The target was the small CPxCG-related zinc finger protein from Haloferacaceae.

Target sequence: MTESYTCPQCGHTEDRPYRVRLIILTCPVCDENGQFLHTSFHSQLEAIPKDARPSGWEEMAVDEQMQYAIREGLIEIDLTGPMEE

Starting binder: SILRDFEENMKYYKKKRSPLSRALYFIFALYYFSIKRALKRGPDSEDIKREVMEKAVEAFDIPFRIKIRWLALN

Structure prediction before any mutation:
Amino acid sequence: MTESYTCPQCGHTEDRPYRVRLIILTCPVCDENGQFLHTSFHSQLEAIPKDARPSGWEEMAVDEQMQYAIREGLIEIDLTGPMEE
Amino acid sequence: SILRDFEENMKYYKKKRSPLSRALYFIFALYYFSIKRALKRGPDSEDIKREVMEKAVEAFDIPFRIKIRWLALN
Repeated sequence: MTESYTCPQCGHTEDRPYRVRLIILTCPVCDENGQFLHTSFHSQLEAIPKDARPSGWEEMAVDEQMQYAIREGLIEIDLTGPMEE
Repeated sequence: SILRDFEENMKYYKKKRSPLSRALYFIFALYYFSIKRALKRGPDSEDIKREVMEKAVEAFDIPFRIKIRWLALN
């Protein structure tokens, strides 16, 4: 098995043989392109306490949520392996 | 299947119409055609195919590096 990527709209996961942090994939459940996060990042975003989330969090796109989380130090953005620099 | 993933990313960024998305589209297009050329090469080019595929995989992370990490730090 390989790396898991989570659909931001419905939580469907796709597997790929490569390790990246975000990639555009088509969700077969939603039938549209979306910004799939590596599942480890999706899990970290979902783990953010409501007290730490800004207002409008649920209205933000995945990349906007990631920007906020990085600025506030709420997630770890480095993956072990080839994507470390 | 990696070519299909590239096609989906190219399609997505072409639709966005921003200068950044246009740049990402062209970057993905360059890698897409590099992969297609590499797949046509003969058996003595396996090292080249591997290198091209490894670099192409890294290209998928470029939007994260630019749209998310770089912008978050600025």

Every structure and binding outcome here was predicted by computation, and none was measured.

## Variant 1: D61Y

Assuming the binder acquired D61Y, the predicted complex was far less stable. The aspartate had held target R21 through a salt bridge and a hydrogen bond to its backbone. Tyrosine could not replace that charge pairing, and the model found no reliable placement for the binder.

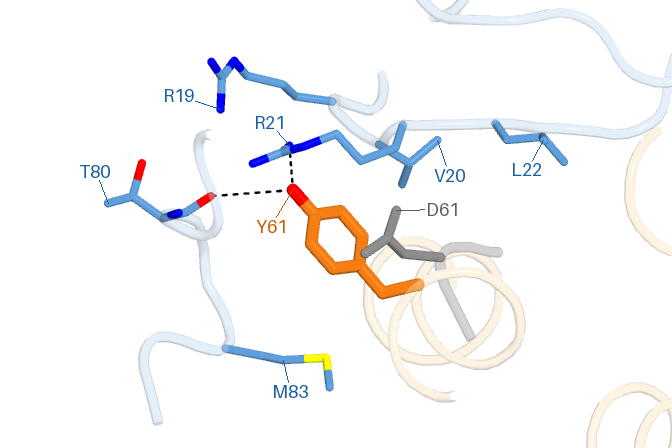
D61Y near target V20, R21 and L22, with the old side chain gray, the new one orange and target residues blue. Throughout, dashed lines are the polar contacts of just the one model drawn; the text goes by what most predictions agree on, which may be fewer bonds.

## Variant 2: F60Y+F64Y+K67Y

F60Y+F64Y+K67Y, applied to the starting binder, yielded a looser predicted binder. Y60 kept phenylalanine's neighbors, target Y18, V20 and I23. Y64 stayed against target R21 and L22 but lost F41, M66 and I77, while Y67 merely leaned on target D63, where lysine had formed a salt bridge. Either loss could have contributed.

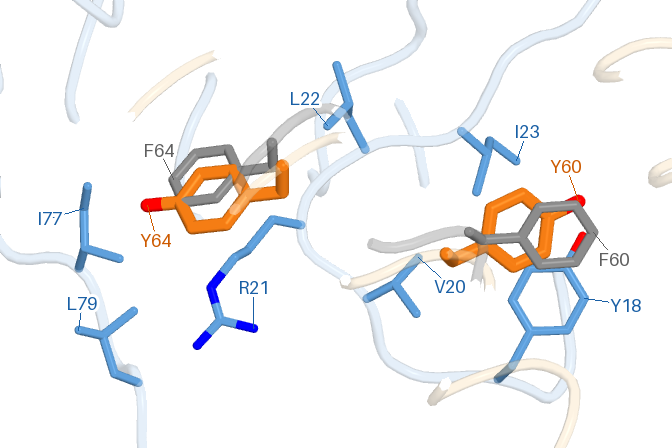
F60Y and F64Y near target Y18, V20, R21, L22 and I23.

## Variant 3: F60E

When F60E was introduced, predicted binding was greatly weakened. The ring, on helix 3, had rested against target Y18, V20 and I23. No credible complex emerged with glutamate, probably because burying a charge on such a greasy patch is costly.

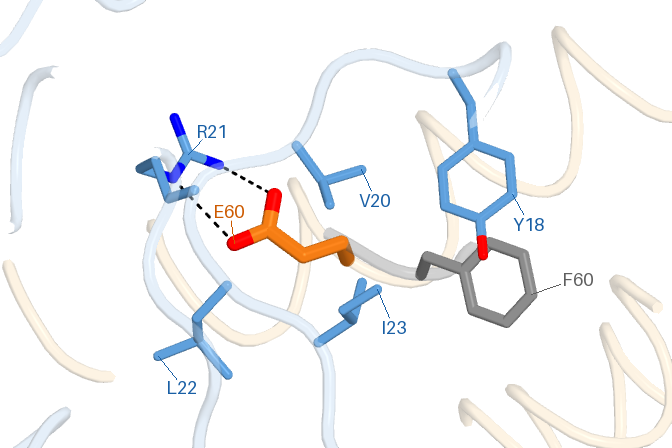
F60E beside target Y18, V20 and I23.

## Variant 4: V57E+D61Y+R69K

Predicted affinity after V57E+D61Y+R69K stood above that of the starting binder, and this became the running best. Position 57 traded contact with target Y18 for a salt bridge to target R21. Y61 lay against that arginine and hydrogen-bonded to the backbone of target L79. Position 69 made no lasting contact before or after.

D61Y had failed alone, so perhaps E57 took over the charge pairing and freed position 61 for a ring.

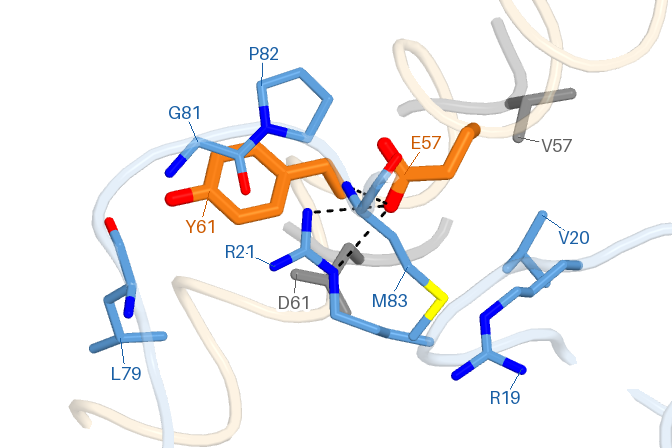
V57E and D61Y near target R21, L79, G81 and P82.

## Variant 5: E57V

The E57V variant was predicted to lose much of its affinity. Valine gave up the salt bridge to target R21 and only grazed the surrounding loops. The binder shifted, and its Y61 lost the hydrogen bond to target L79, suggesting that the tyrosine depended on the glutamate.

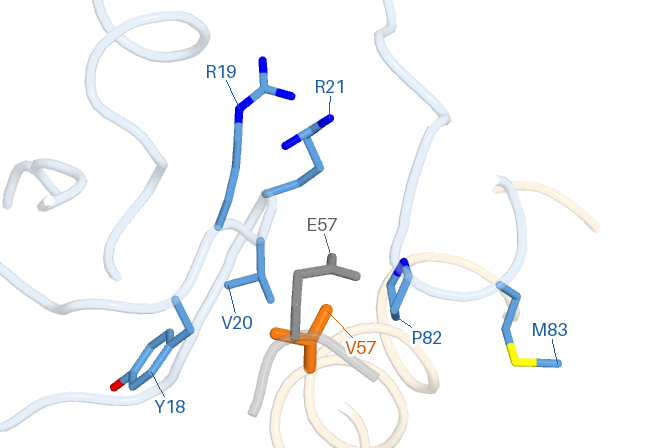
E57V near target Y18, R19, V20, R21 and P82.

## Variant 6: D5A+E58T+Y61F

For D5A+E58T+Y61F, the model expected binding to fall steeply and could not settle on a pose. D5, on helix 1, had made a salt bridge to target R16 and a hydrogen bond to target Y18, both impossible for alanine. F61 lacked the hydroxyl available for bonding to target L79, and E58 had no steady partner. The individual costs could not be separated.

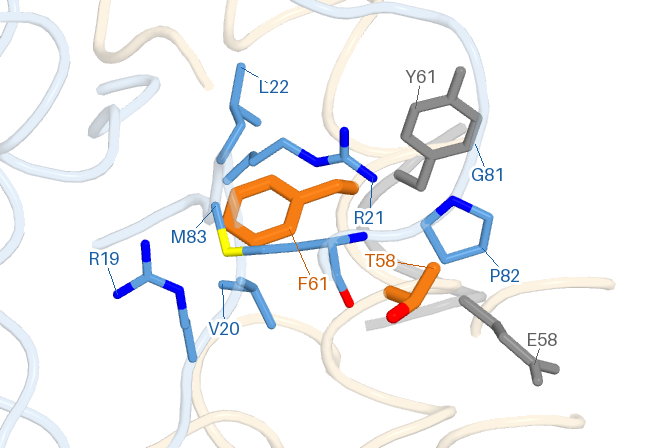
Y61F and E58T, laid onto the earlier pose, near target R19, R21 and P82.

## Variant 7: M53R

With M53R, the predicted complex was more stable, and the mutation was carried forward. Methionine had only brushed target P17 and Y18, whereas arginine lay against target M1 and Y18. Binder E57 also reached Y18, and binder E8 regained a hydrogen bond to target T26. The longer side chain may have seated this edge of the interface better.

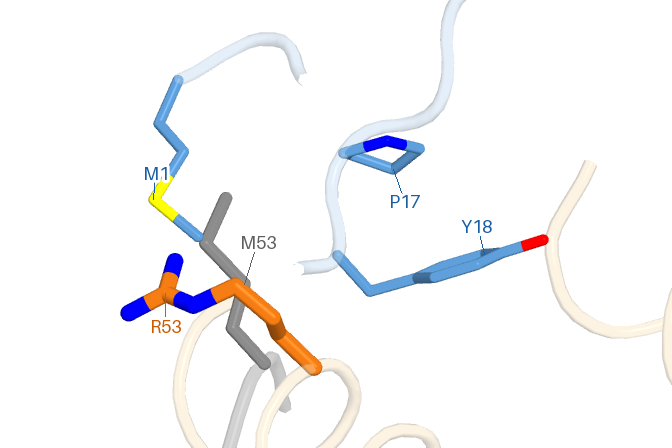
M53R beside target M1, P17 and Y18.

## Variant 8: I68L

I68L yielded a much looser binder in the model. Isoleucine had nestled against target I70, I77 and L79, while leucine hardly reached L79. Binder F64 also lost target L22 and F41. As the two side chains are isomers, shape apparently mattered here as well as hydrophobicity.

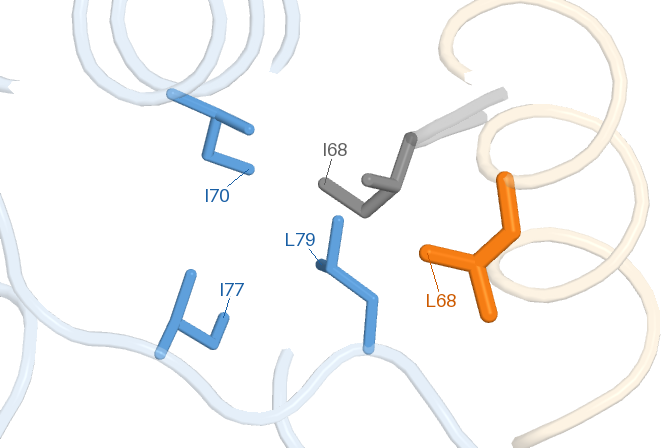
I68L near target I70, I77 and L79.

## Variant 9: I2W+F64R+K67T

Introducing I2W+F64R+K67T sharply weakened predicted binding, leaving no trustworthy pose. I2 had touched target P17 and Y18. F64 had sat among target R21, L22, F41, I77 and L79, and K67 had bonded to target Q35 and D63. Arginine in a largely nonpolar pocket was a plausible culprit, but so were the bulky tryptophan and the short threonine.

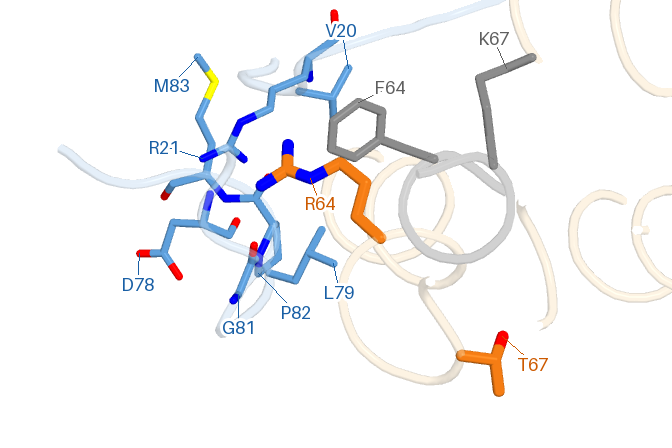
F64R and K67T, laid onto the earlier pose, near target R21, D78 and L79.

## Variant 10: E8H+Y13R+L73I

Predicted affinity after E8H+Y13R+L73I stood far below that of the running best, and the binder's placement was uncertain. E8 had hydrogen-bonded to target T26 and N33, whereas Y13 and L73 had only skimmed target I24 and R71, respectively. Losing the glutamate seemed the likeliest cause, though it was not tested alone.

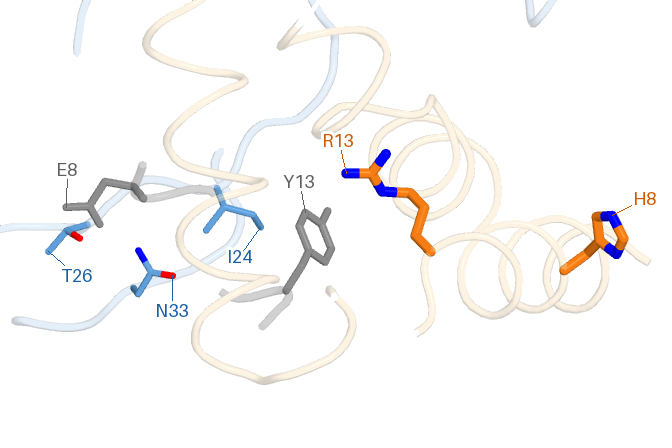
E8H and Y13R, laid onto the earlier pose, near target I24, T26 and N33.

## Variant 11: Y61D

The Y61D variant was expected to lose a great deal of affinity. Aspartate recovered its salt bridge to target R21 but surrendered tyrosine's contacts with target L79, G81 and P82, including the backbone hydrogen bond. With binder E57 present, covering this loop seemed worth more than adding another acid.

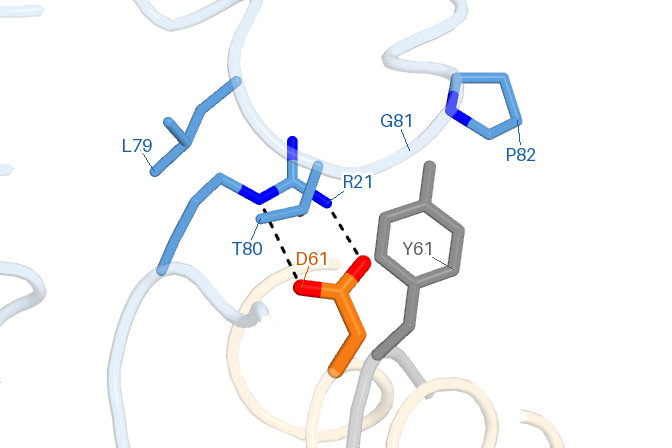
Y61D near target R21, L79, G81 and P82.

## Variant 12: L73V

For L73V, the model expected binding to fall. Leucine, near the binder's C-terminus, had scarcely touched target R71, and valine made no persistent contact. So small a change in contacts did not explain the loss.

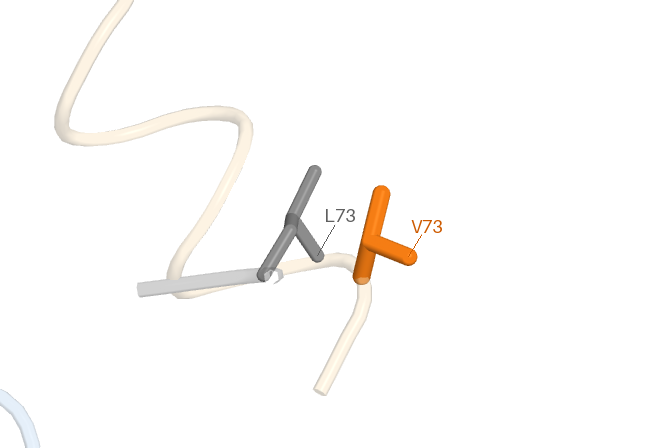
L73V, with no target residue close enough to be drawn.

## Variant 13: K67L

Once the binder acquired K67L, the modelled complex was much less stable. Lysine had lain along target L22, hydrogen-bonded to target Q35 and paired with target D63. Leucine kept none of this, suggesting that the site needed reach and a charged tip.

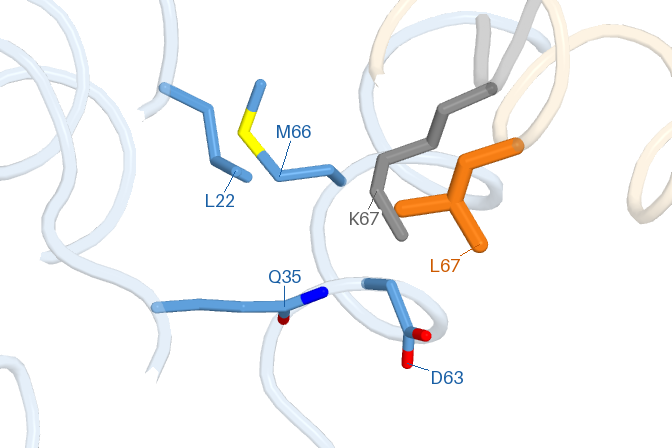
K67L near target L22, Q35 and D63.

## Variant 14: P63A

P63A yielded a tighter predicted binder and joined the running best. Neither residue held any steady contact with the target. Elsewhere, binder E8 gained target L25 and a hydrogen bond to the T26 backbone, while a few other contacts lapsed. Proline lacks the backbone NH that a helix uses for hydrogen bonding, so alanine may have helped indirectly by regularizing helix 3.

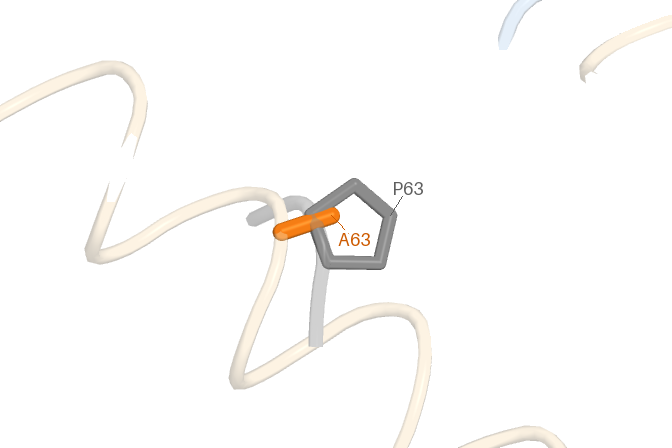
P63A, with no target residue near enough to be shown.

## Variant 15: F64Y

When F64Y was introduced alone, predicted binding was severely weakened. Phenylalanine had contacted target R21, L22, M66, I70, I77 and L79. Tyrosine kept R21 and L22 and picked up F41, but lost the rest. As in variant 2, the hydroxyl seemed to keep the ring from settling into this hydrophobic pocket.

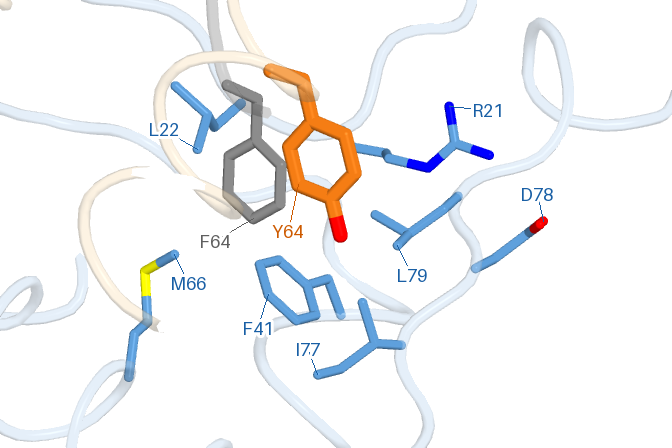
F64Y among target R21, L22, F41, M66, I77 and L79.

## Variant 16: R53L

Predicted affinity after R53L stood about level with that of the running best, which kept its arginine. Leucine preserved the contact with target Y18 and added target P17. Fit against Y18, which methionine had barely achieved, therefore appeared to matter more than positive charge.

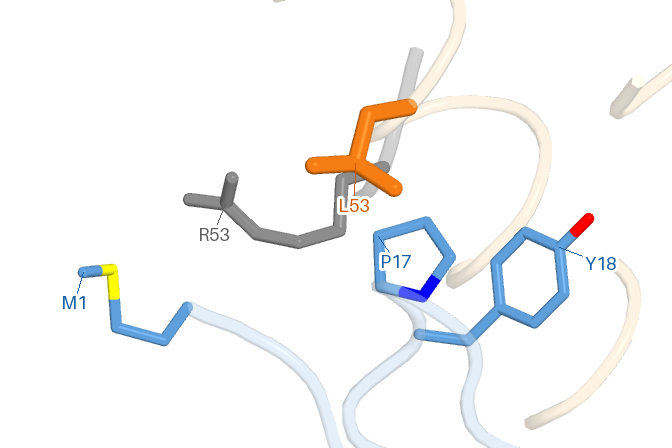
R53L beside target M1, P17 and Y18.

## Variant 17: E57K

The E57K variant was predicted to lose affinity heavily, and no convincing pose remained. By now the glutamate lay along target Y18, R19 and V20 and hydrogen-bonded to the R19 backbone. Lysine could not accept a hydrogen bond, and target R19 and R21 may have repelled it.

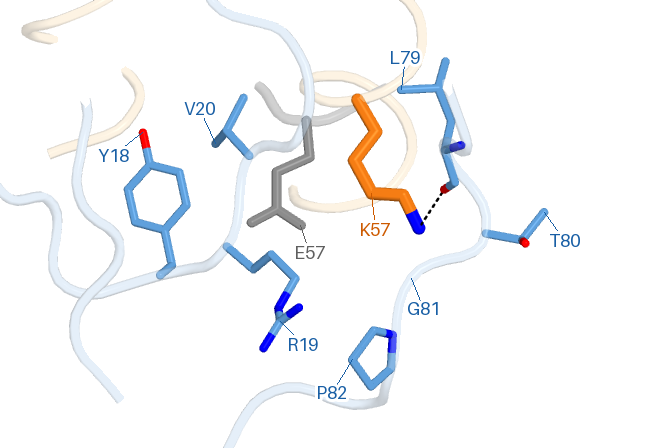
E57K near target Y18, R19, V20 and P82.

## Variant 18: L71K

For L71K, the model expected binding to drop sharply. Leucine had rested on target D63, E64 and Q67, and lysine formed salt bridges to both acids. However, binder Y61 lost target T80 and its hydrogen bond to G81, and binder F64 lost target L79. Exposed salt bridges are often weak, and these probably did not repay the disturbed packing.

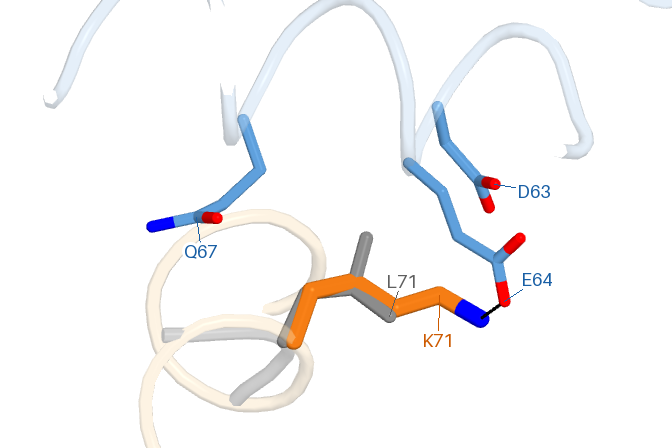
L71K beside target D63, E64 and Q67.

## What the target wanted

The overall best was variant 14, which carried M53R+V57E+D61Y+P63A+R69K. It was predicted, with a confidently modelled interface, to bind far better than the starting design.

Final binder: SILRDFEENMKYYKKKRSPLSRALYFIFALYYFSIKRALKRGPDSEDIKREVREKAEEAFYIAFRIKIKWLALN

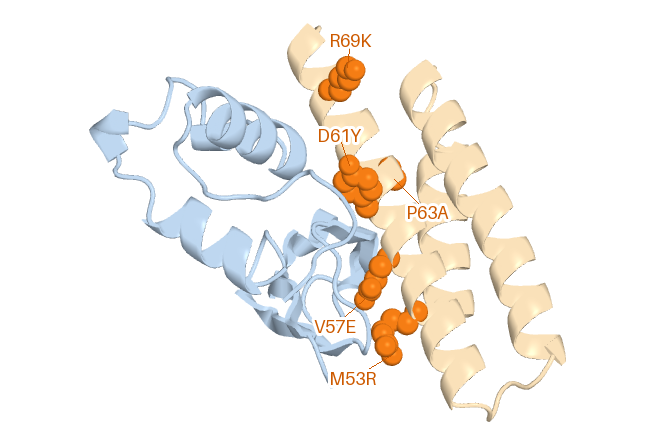
The whole final complex, with the target pale blue, the binder pale orange and the side chains that differ from the start as orange spheres.

The predictions favored a hydrophobic center on binder helix 3: F60 against target V20 and I23, F64 in the pocket around target L22, I77 and L79, and the β-branched I68 against target I70. Around it, they favored E57 by the target's arginine-bearing loop together with Y61 on the L79–P82 loop, a long, positive K67 for target Q35 and D63, and leucine at 71 and 73. Arginine and leucine served about equally at 53, and alanine was preferred to proline at 63.

On binder helix 1, the models placed the acidic D5 at target R16, E8 at target T26 and N33, and N9, Y12 and Y13 along target I24, although none was mutated alone.

The predictions argued against a charge at 60, a hydroxyl at 64, leucine at 67 or 68, lysine at 57 or 71, and tyrosine at 61 without glutamate at 57.